# Designing a minibinder against a DUF2087 domain-containing protein

This site on the DUF2087 domain-containing protein consists of short stretches of strand and several loops, with many polar and acidic groups. Water solvates such groups well, so a binder must compensate for the water it displaces.

Target sequence: MAEHLDQADWRPILAAMANPNARRLFAAIVLDESTGSIGLSPSKQRQATAMLVRAGLVREVEGRLVQQPEVFGRVLAAATEPRASGPERFLNERGEIDRYPYDATERHALLRLVADRALAVDEVVSEPELNERLAAFGPDAAALRRALVDEEILERTRSGSEYARTHDASE

Starting binder sequence: MTLIQEIVAAMARHAPGATAIARKKFLAPVRERIARLRAEGLSEEEVRRRVPPEEYGRLFQRQQEEAERRQ

Computed backbone of the complex, before any changes:
Amino acid sequence: MAEHLDQADWRPILAAMANPNARRLFAAIVLDESTGSIGLSPSKQRQATAMLVRAGLVREVEGRLVQQPEVFGRVLAAATEPRASGPERFLNERGEIDRYPYDATERHALLRLVADRALAVDEVVSEPELNERLAAFGPDAAALRRALVDEEILERTRSGSEYARTHDASE
Amino acid sequence: MTLIQEIVAAMARHAPGATAIARKKFLAPVRERIARLRAEGLSEEEVRRRVPPEEYGRLFQRQQEEAERRQ
Repeated sequence: MAEHLDQADWRPILAAMANPNARRLFAAIVLDESTGSIGLSPSKQRQATAMLVRAGLVREVEGRLVQQPEVFGRVLAAATEPRASGPERFLNERGEIDRYPYDATERHALLRLVADRALAVDEVVSEPELNERLAAFGPDAAALRRALVDEEILERTRSGSEYARTHDASE
Repeated sequence: MTLIQEIVAAMARHAPGATAIARKKFLAPVRERIARLRAEGLSEEEVRRRVPPEEYGRLFQRQQEEAERRQ
């Protein structure tokens, strides 16, 4: 039944399990019990069946409903995409920092991501320009700027007038 | 190695204590000049003769030494 559930979407699964009739019907199928014994009218059984099929939880084989438990594994595998596991997970959909990690390794990775997006490796920028770019990540651009320097991701001049990435461009 | 990489390597040999900001400021006009020479149709051999890495490394060193004297 891997027809065209294009990304193993979890939403139809949760919708089906939120419906009491579909949930009870699925339970009967899982336990290999008669689906007629749960007491649904023919109309309600058709509705529940359609929900389970749409979610990929069951398929019809020679007039019987058979569970497809592999759908759970596919949805879980899709949820572990690299973006969901990297520092991007600390950003909201607008690219702003939604959660600032206390773990030092995670925090450093987030700050490197911020610098990668804010400055090219060959740029030198003024403090006002850097603050303007960092404002895209949240309301406290000055705190981000200080953290980037403290982590030695950015270098600043002694006067504090200019900033650049600490490593050199390869091109 | 690219020409820019060779220039960066020469800068590191001749002025190892220079900051990343100083190197990037020195390189900006050099990159622009290389781009212009290529746009004029010069071969890579001709560009390298006009922008020789060792000479630019030594020029960077002199600029850093002069900047230190003025402080």

All structures and binding effects here come from computation rather than experiment. Each round edits the reference, meaning the best design so far. Binder residues run from 1 to 71, and all higher numbers belong to the target.

## Helix 1 and the start of helix 2

Round 1 makes Gln5→Ile in helix 1, where glutamine rests against target Ser170 and hydrogen-bonds to its backbone. Predicted affinity stays about level, and the reference is unchanged. Ile5 has no stable target contact, but binder Arg13 now meets Asp168, perhaps offsetting the loss.

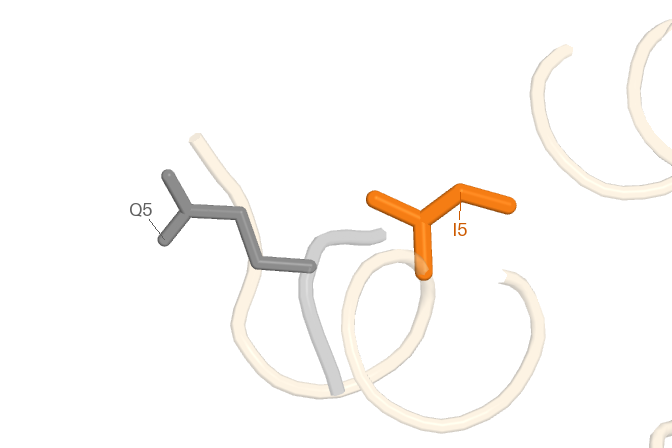
Gln5→Ile with the old binder overlaid on the new pose, old side chain gray and new orange; target residues, blue in close-ups, are too distant to appear. Throughout, dashed lines are the polar contacts of just the one model drawn; some don't hold up in repeat predictions, and the text doesn't count them.

Round 2 combines Gln5→Asn with Ala20→Ile. Gln5 touches target Ser170, while Ala20 lies against Thr166 and hydrogen-bonds through its backbone to Glu155. According to the structural model, the pair decreases binding, and it is dropped. No reliable pose emerges, and neither edit can be singled out.

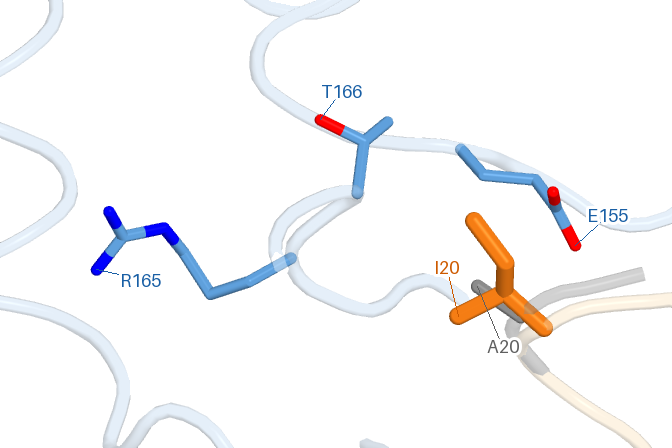
Ala20→Ile beside target Glu155, Arg165 and Thr166.

Round 3 makes Ala12→Lys at a helix 1 position with no lasting target contact. The edit appears to boost predicted binding and joins the reference. Lys12 forms a salt bridge with target Asp168, suggesting that a long, positive side chain reaches a carboxylate that alanine cannot.

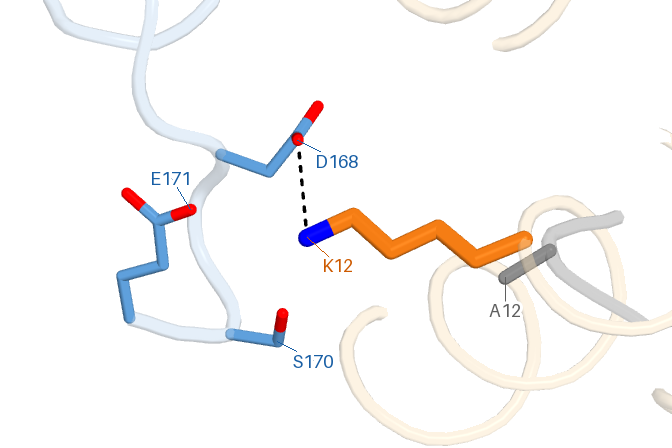
Ala12→Lys with target Asp168, Ser170 and Glu171.

## Helix 2 against the strands and loops

Round 4 makes Arg23→Tyr, replacing a salt-bridge partner of target Asp168. Predicted affinity falls sharply relative to the reference, and the edit is discarded. The variant cannot be placed with confidence. Losing a flexible, positive side chain beside an acidic loop is a plausible cause.

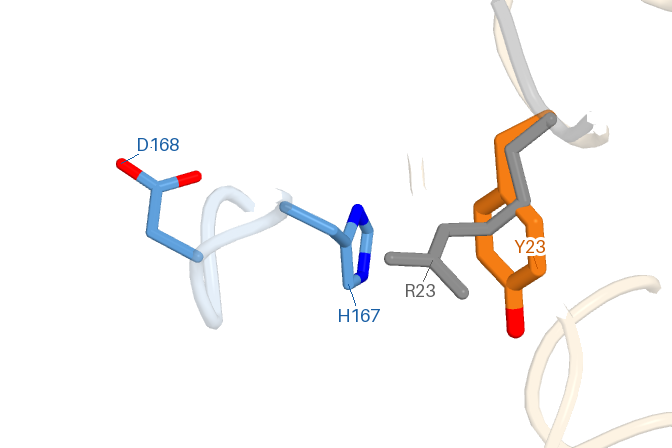
Arg23→Tyr near target His167 and Asp168.

Round 5 tries Lys25→Tyr, where lysine forms a salt bridge with target Glu162. In the model, this greatly decreases binding, so lysine stays. Tyr25 lies against Val124 and Glu162 and hydrogen-bonds to the latter, while binder Lys24 gains contact with Val124 and Ala164. These additions apparently cannot replace the charge pair.

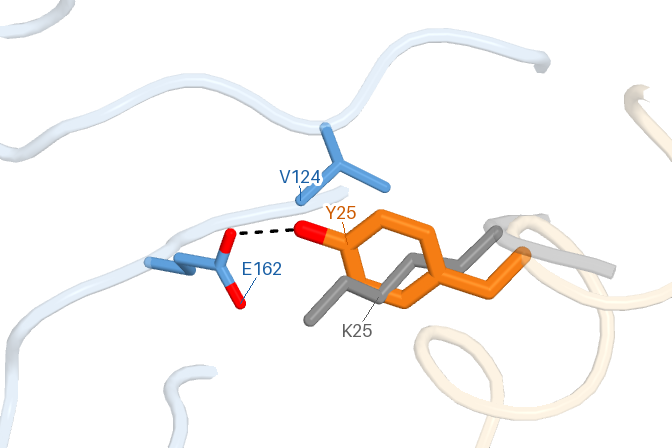
Lys25→Tyr with target Val124 and Glu162.

Round 6 replaces the same partner of Glu162 through Lys25→Ser. This appears to compromise predicted binding and is not kept. Ser25 only grazes target Val124. Both replacements remove the positive charge, which probably explains their shared direction, though the contacts do not explain why tyrosine fares worse.

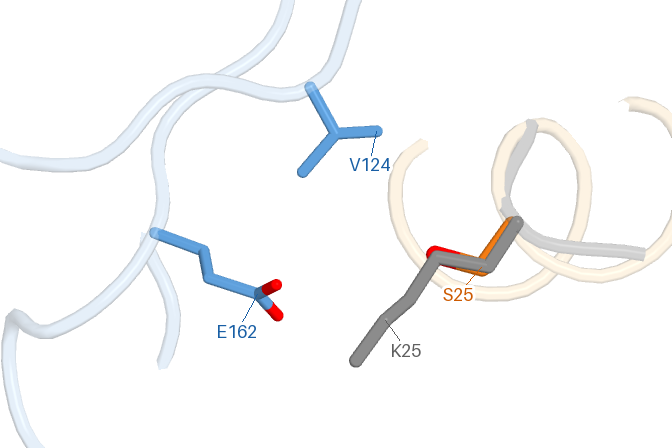
Lys25→Ser with target Val124 and Glu162.

Round 7 pairs Ile21→Ala with Lys24→Ser. Ile21 nestles among target Val124, Glu155, Arg156, Thr157, Tyr163 and Ala164, with its backbone hydrogen-bonded to Glu155. Lys24 touches Asp122 and hydrogen-bonds to the backbone of Val121, Arg165 and His167. Computed affinity falls steeply, and the reference stands. There is no dependable pose. Shorter side chains would plausibly give up both nonpolar packing and hydrogen bonds, but the two effects cannot be separated.

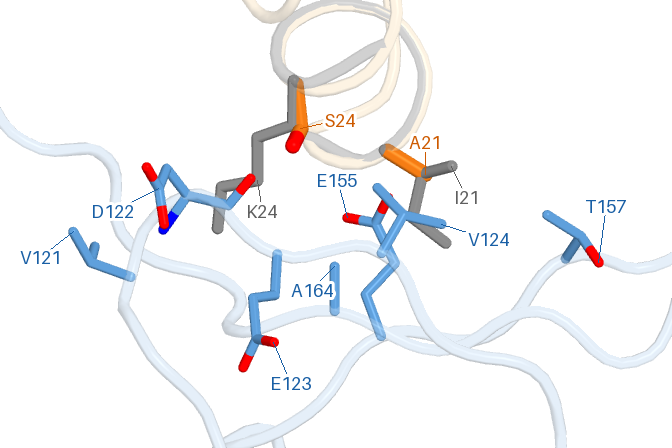
Ile21→Ala and Lys24→Ser overlaid on the earlier pose, with target residues including Val121, Asp122, Val124 and Glu155.

## The target's terminal loop and the Asp122 region

Round 8 makes Ile4→Leu, where isoleucine only brushes target Ala169 in the reference. The model leaves binding essentially unaffected, and Ile4 is retained. Leucine makes a similarly faint contact with Glu171, so this position probably contributes little with either isomer.

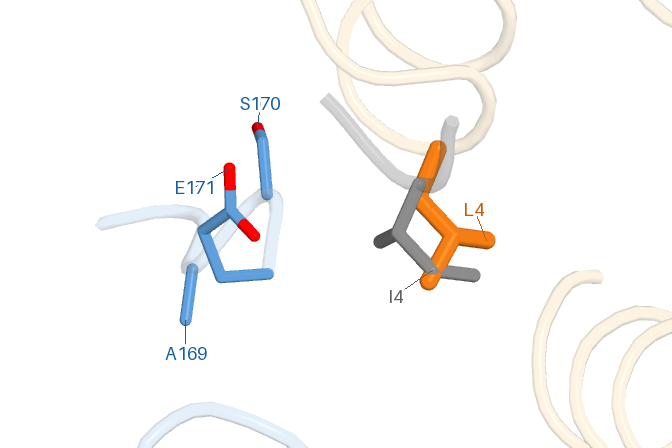
Ile4→Leu near target Ala169, Ser170 and Glu171.

Round 9 combines Lys24→Glu with Arg31→His. Lys24 donates hydrogen bonds to the target backbone, and Arg31 forms a salt bridge with Asp122. Together the edits appear to compromise predicted binding severely, and both are dropped. No trustworthy pose results. Glutamate cannot donate to backbone carbonyls, and histidine is shorter than arginine and mostly neutral, so either could be responsible.

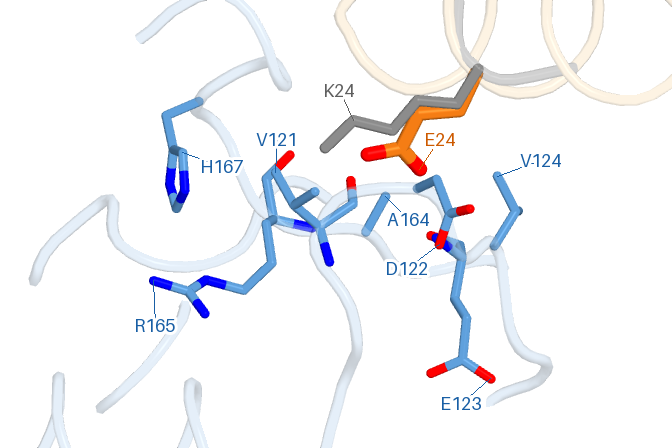
Lys24→Glu overlaid on the earlier pose, with target residues including Val121, Asp122, Arg165 and His167.

Round 10 makes Val8→Ala and Lys12→Gln. Both old residues meet target Asp168, valine by packing and lysine through its salt bridge. Predicted affinity falls, leaving the reference in place. Ala8 loses steady contact, and Gln12 hardly reaches Asp168. The result fits the value of Lys12 seen in round 3, although lost packing may also matter.

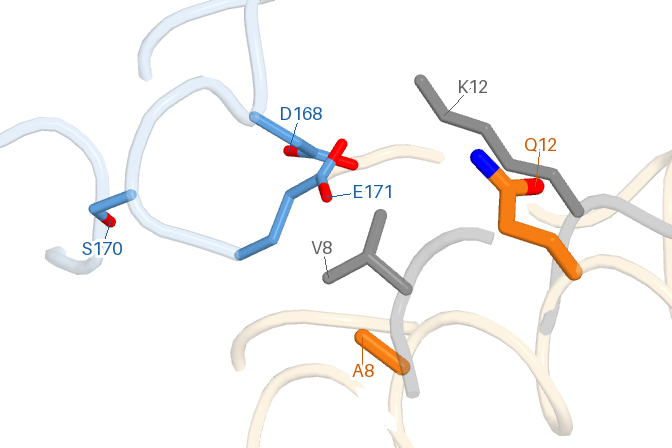
Val8→Ala and Lys12→Gln with target Asp168, Ser170 and Glu171.

## The strand surface and the Asp168 region

Round 11 pairs Ile21→Lys, at the residue lying on the target strands, with Arg23→Lys, at a salt bridge to Asp168. According to the model, binding decreases greatly, and neither edit is kept. The pose is uncertain. Burying a charge where isoleucine sits may be costly, but lysine may also substitute poorly for arginine.

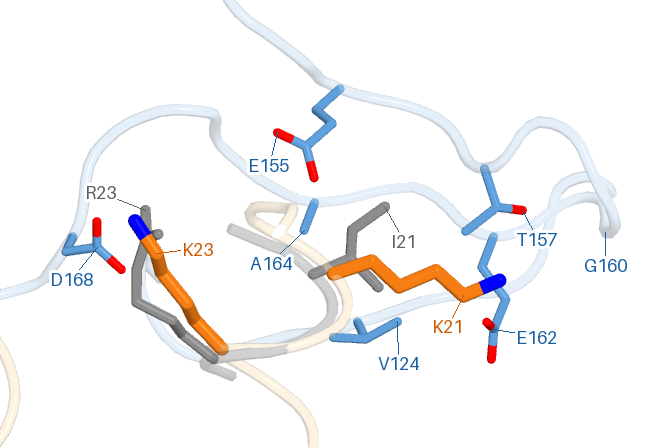
Ile21→Lys and Arg23→Lys overlaid on the earlier pose, with target residues including Val124, Glu155, Thr157 and Asp168.

Round 12 combines Gln5→Ile with Val8→Ile, at residues touching target Ser170 and Asp168 respectively. The pair appears to boost modelled binding, and both edits enter the reference. The isoleucines keep those partners, while binder Thr19 stops packing against Glu155, so the contacts do not readily explain the gain. The neutral result of round 1 hints that the extra bulk of Ile8 matters, but that round uses a design without Lys12.

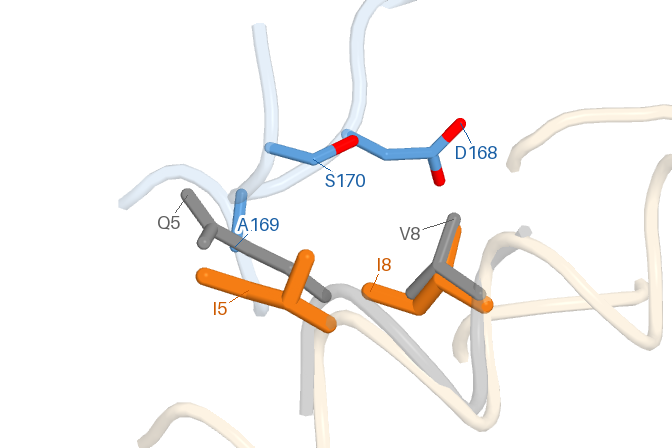
Gln5→Ile and Val8→Ile with target Asp168, Ala169 and Ser170.

Round 13 makes Arg23→Leu, again replacing the arginine paired with target Asp168. Predicted affinity falls far below the reference, so arginine stays. The model finds no convincing placement. As with tyrosine, an uncharged side chain seems ill suited to this acidic neighbourhood.

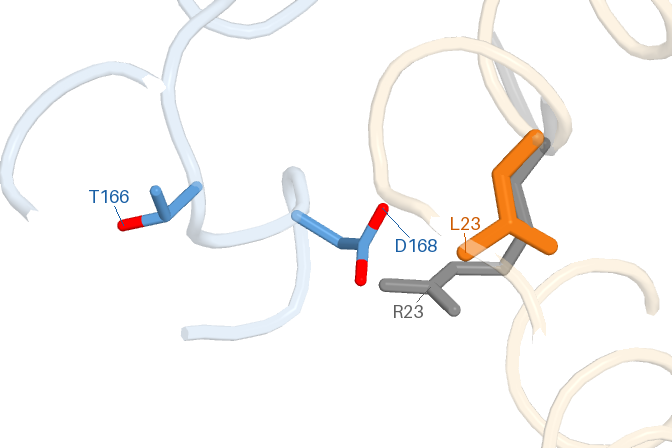
Arg23→Leu overlaid on the earlier pose, near target Thr166 and Asp168.

## The binder's tail and the start of helix 2

Round 14 makes Gln71→Glu at the binder's C-terminus, which has no persistent target contact. The edit appears neutral for predicted binding and is not carried forward. Glu71 does form a salt bridge with target Arg158, but a charge pair on a presumably mobile, solvated chain end may be worth little.

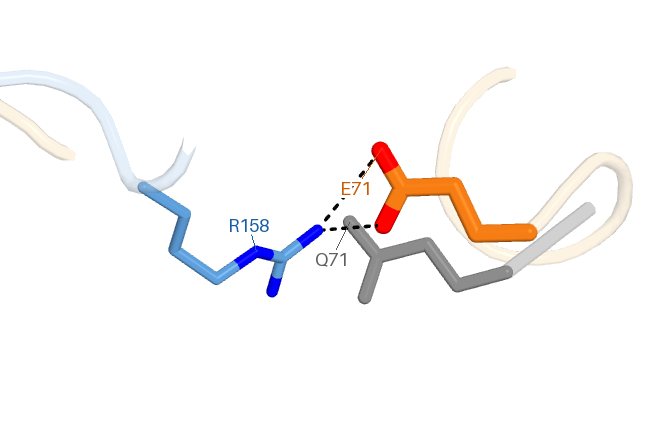
Gln71→Glu beside target Arg158.

Round 15 makes Ala20→Gln. Alanine touches target Glu155 and Thr166, and its backbone hydrogen-bonds to Glu155. According to the structural model, the edit increases binding, and it joins the reference. Gln20 keeps those contacts, reaches His167 and Asp168, and hydrogen-bonds to Asp168 and the Thr166 backbone.

Its binder neighbours adjust. Lys12 gains a hydrogen bond to Ser170 and loses packing against Asp168 while keeping the salt bridge. Lys24 now touches Asp168, and Arg23 loses its bridge to that residue. Glutamine's reach and polar amide probably outweigh these losses.

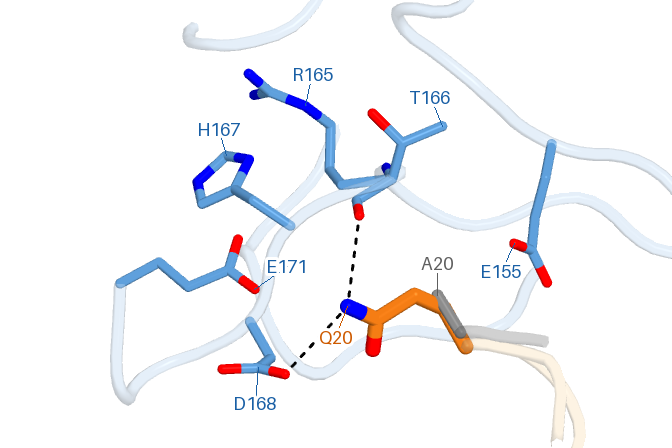
Ala20→Gln with target residues including Glu155, Thr166, His167 and Asp168.

## The whole interface

The best design comes from round 15 and carries Gln5→Ile, Val8→Ile, Ala12→Lys and Ala20→Gln. It is predicted to bind far better than the starting design, with a confidently modelled interface.

Final binder sequence: MTLIIEIIAAMKRHAPGATQIARKKFLAPVRERIARLRAEGLSEEEVRRRVPPEEYGRLFQRQQEEAERRQ

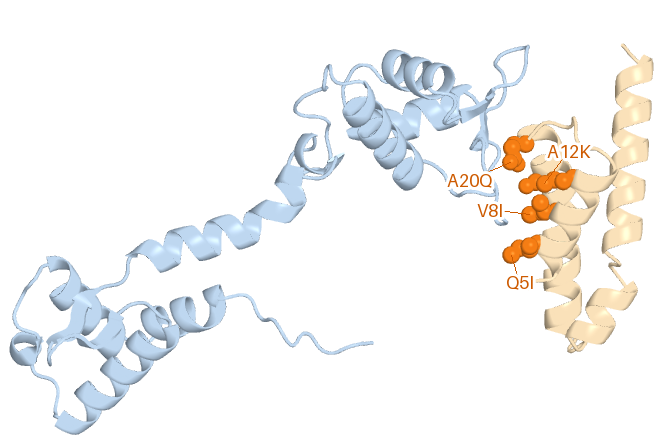
The final complex, target pale blue and binder pale orange, with side chains that differ from the start as orange spheres.

The predictions favor a binder whose helix 2 sets a nonpolar side chain, Ile21, on the target strands and surrounds it with hydrogen-bond donors and positive charges. Gln20 and Lys24 bond to the target backbone, Lys25 pairs with Glu162, and Arg31 pairs with Asp122. Support for positions 21, 24 and 31 comes only from contacts and paired edits. On helix 1, the predictions favor Lys12 beside target Asp168 and Glu171, along with isoleucines at positions 5 and 8 taken together.

They disfavor uncharged replacements at positions 23 and 25, although Arg23 is not retested after losing its salt bridge. They also disfavor combinations that shrink Ile21 and Lys24, put a charge at position 21, or reverse the charge at position 24. The edits near the binder's ends offer little predicted benefit, even when one adds a salt bridge.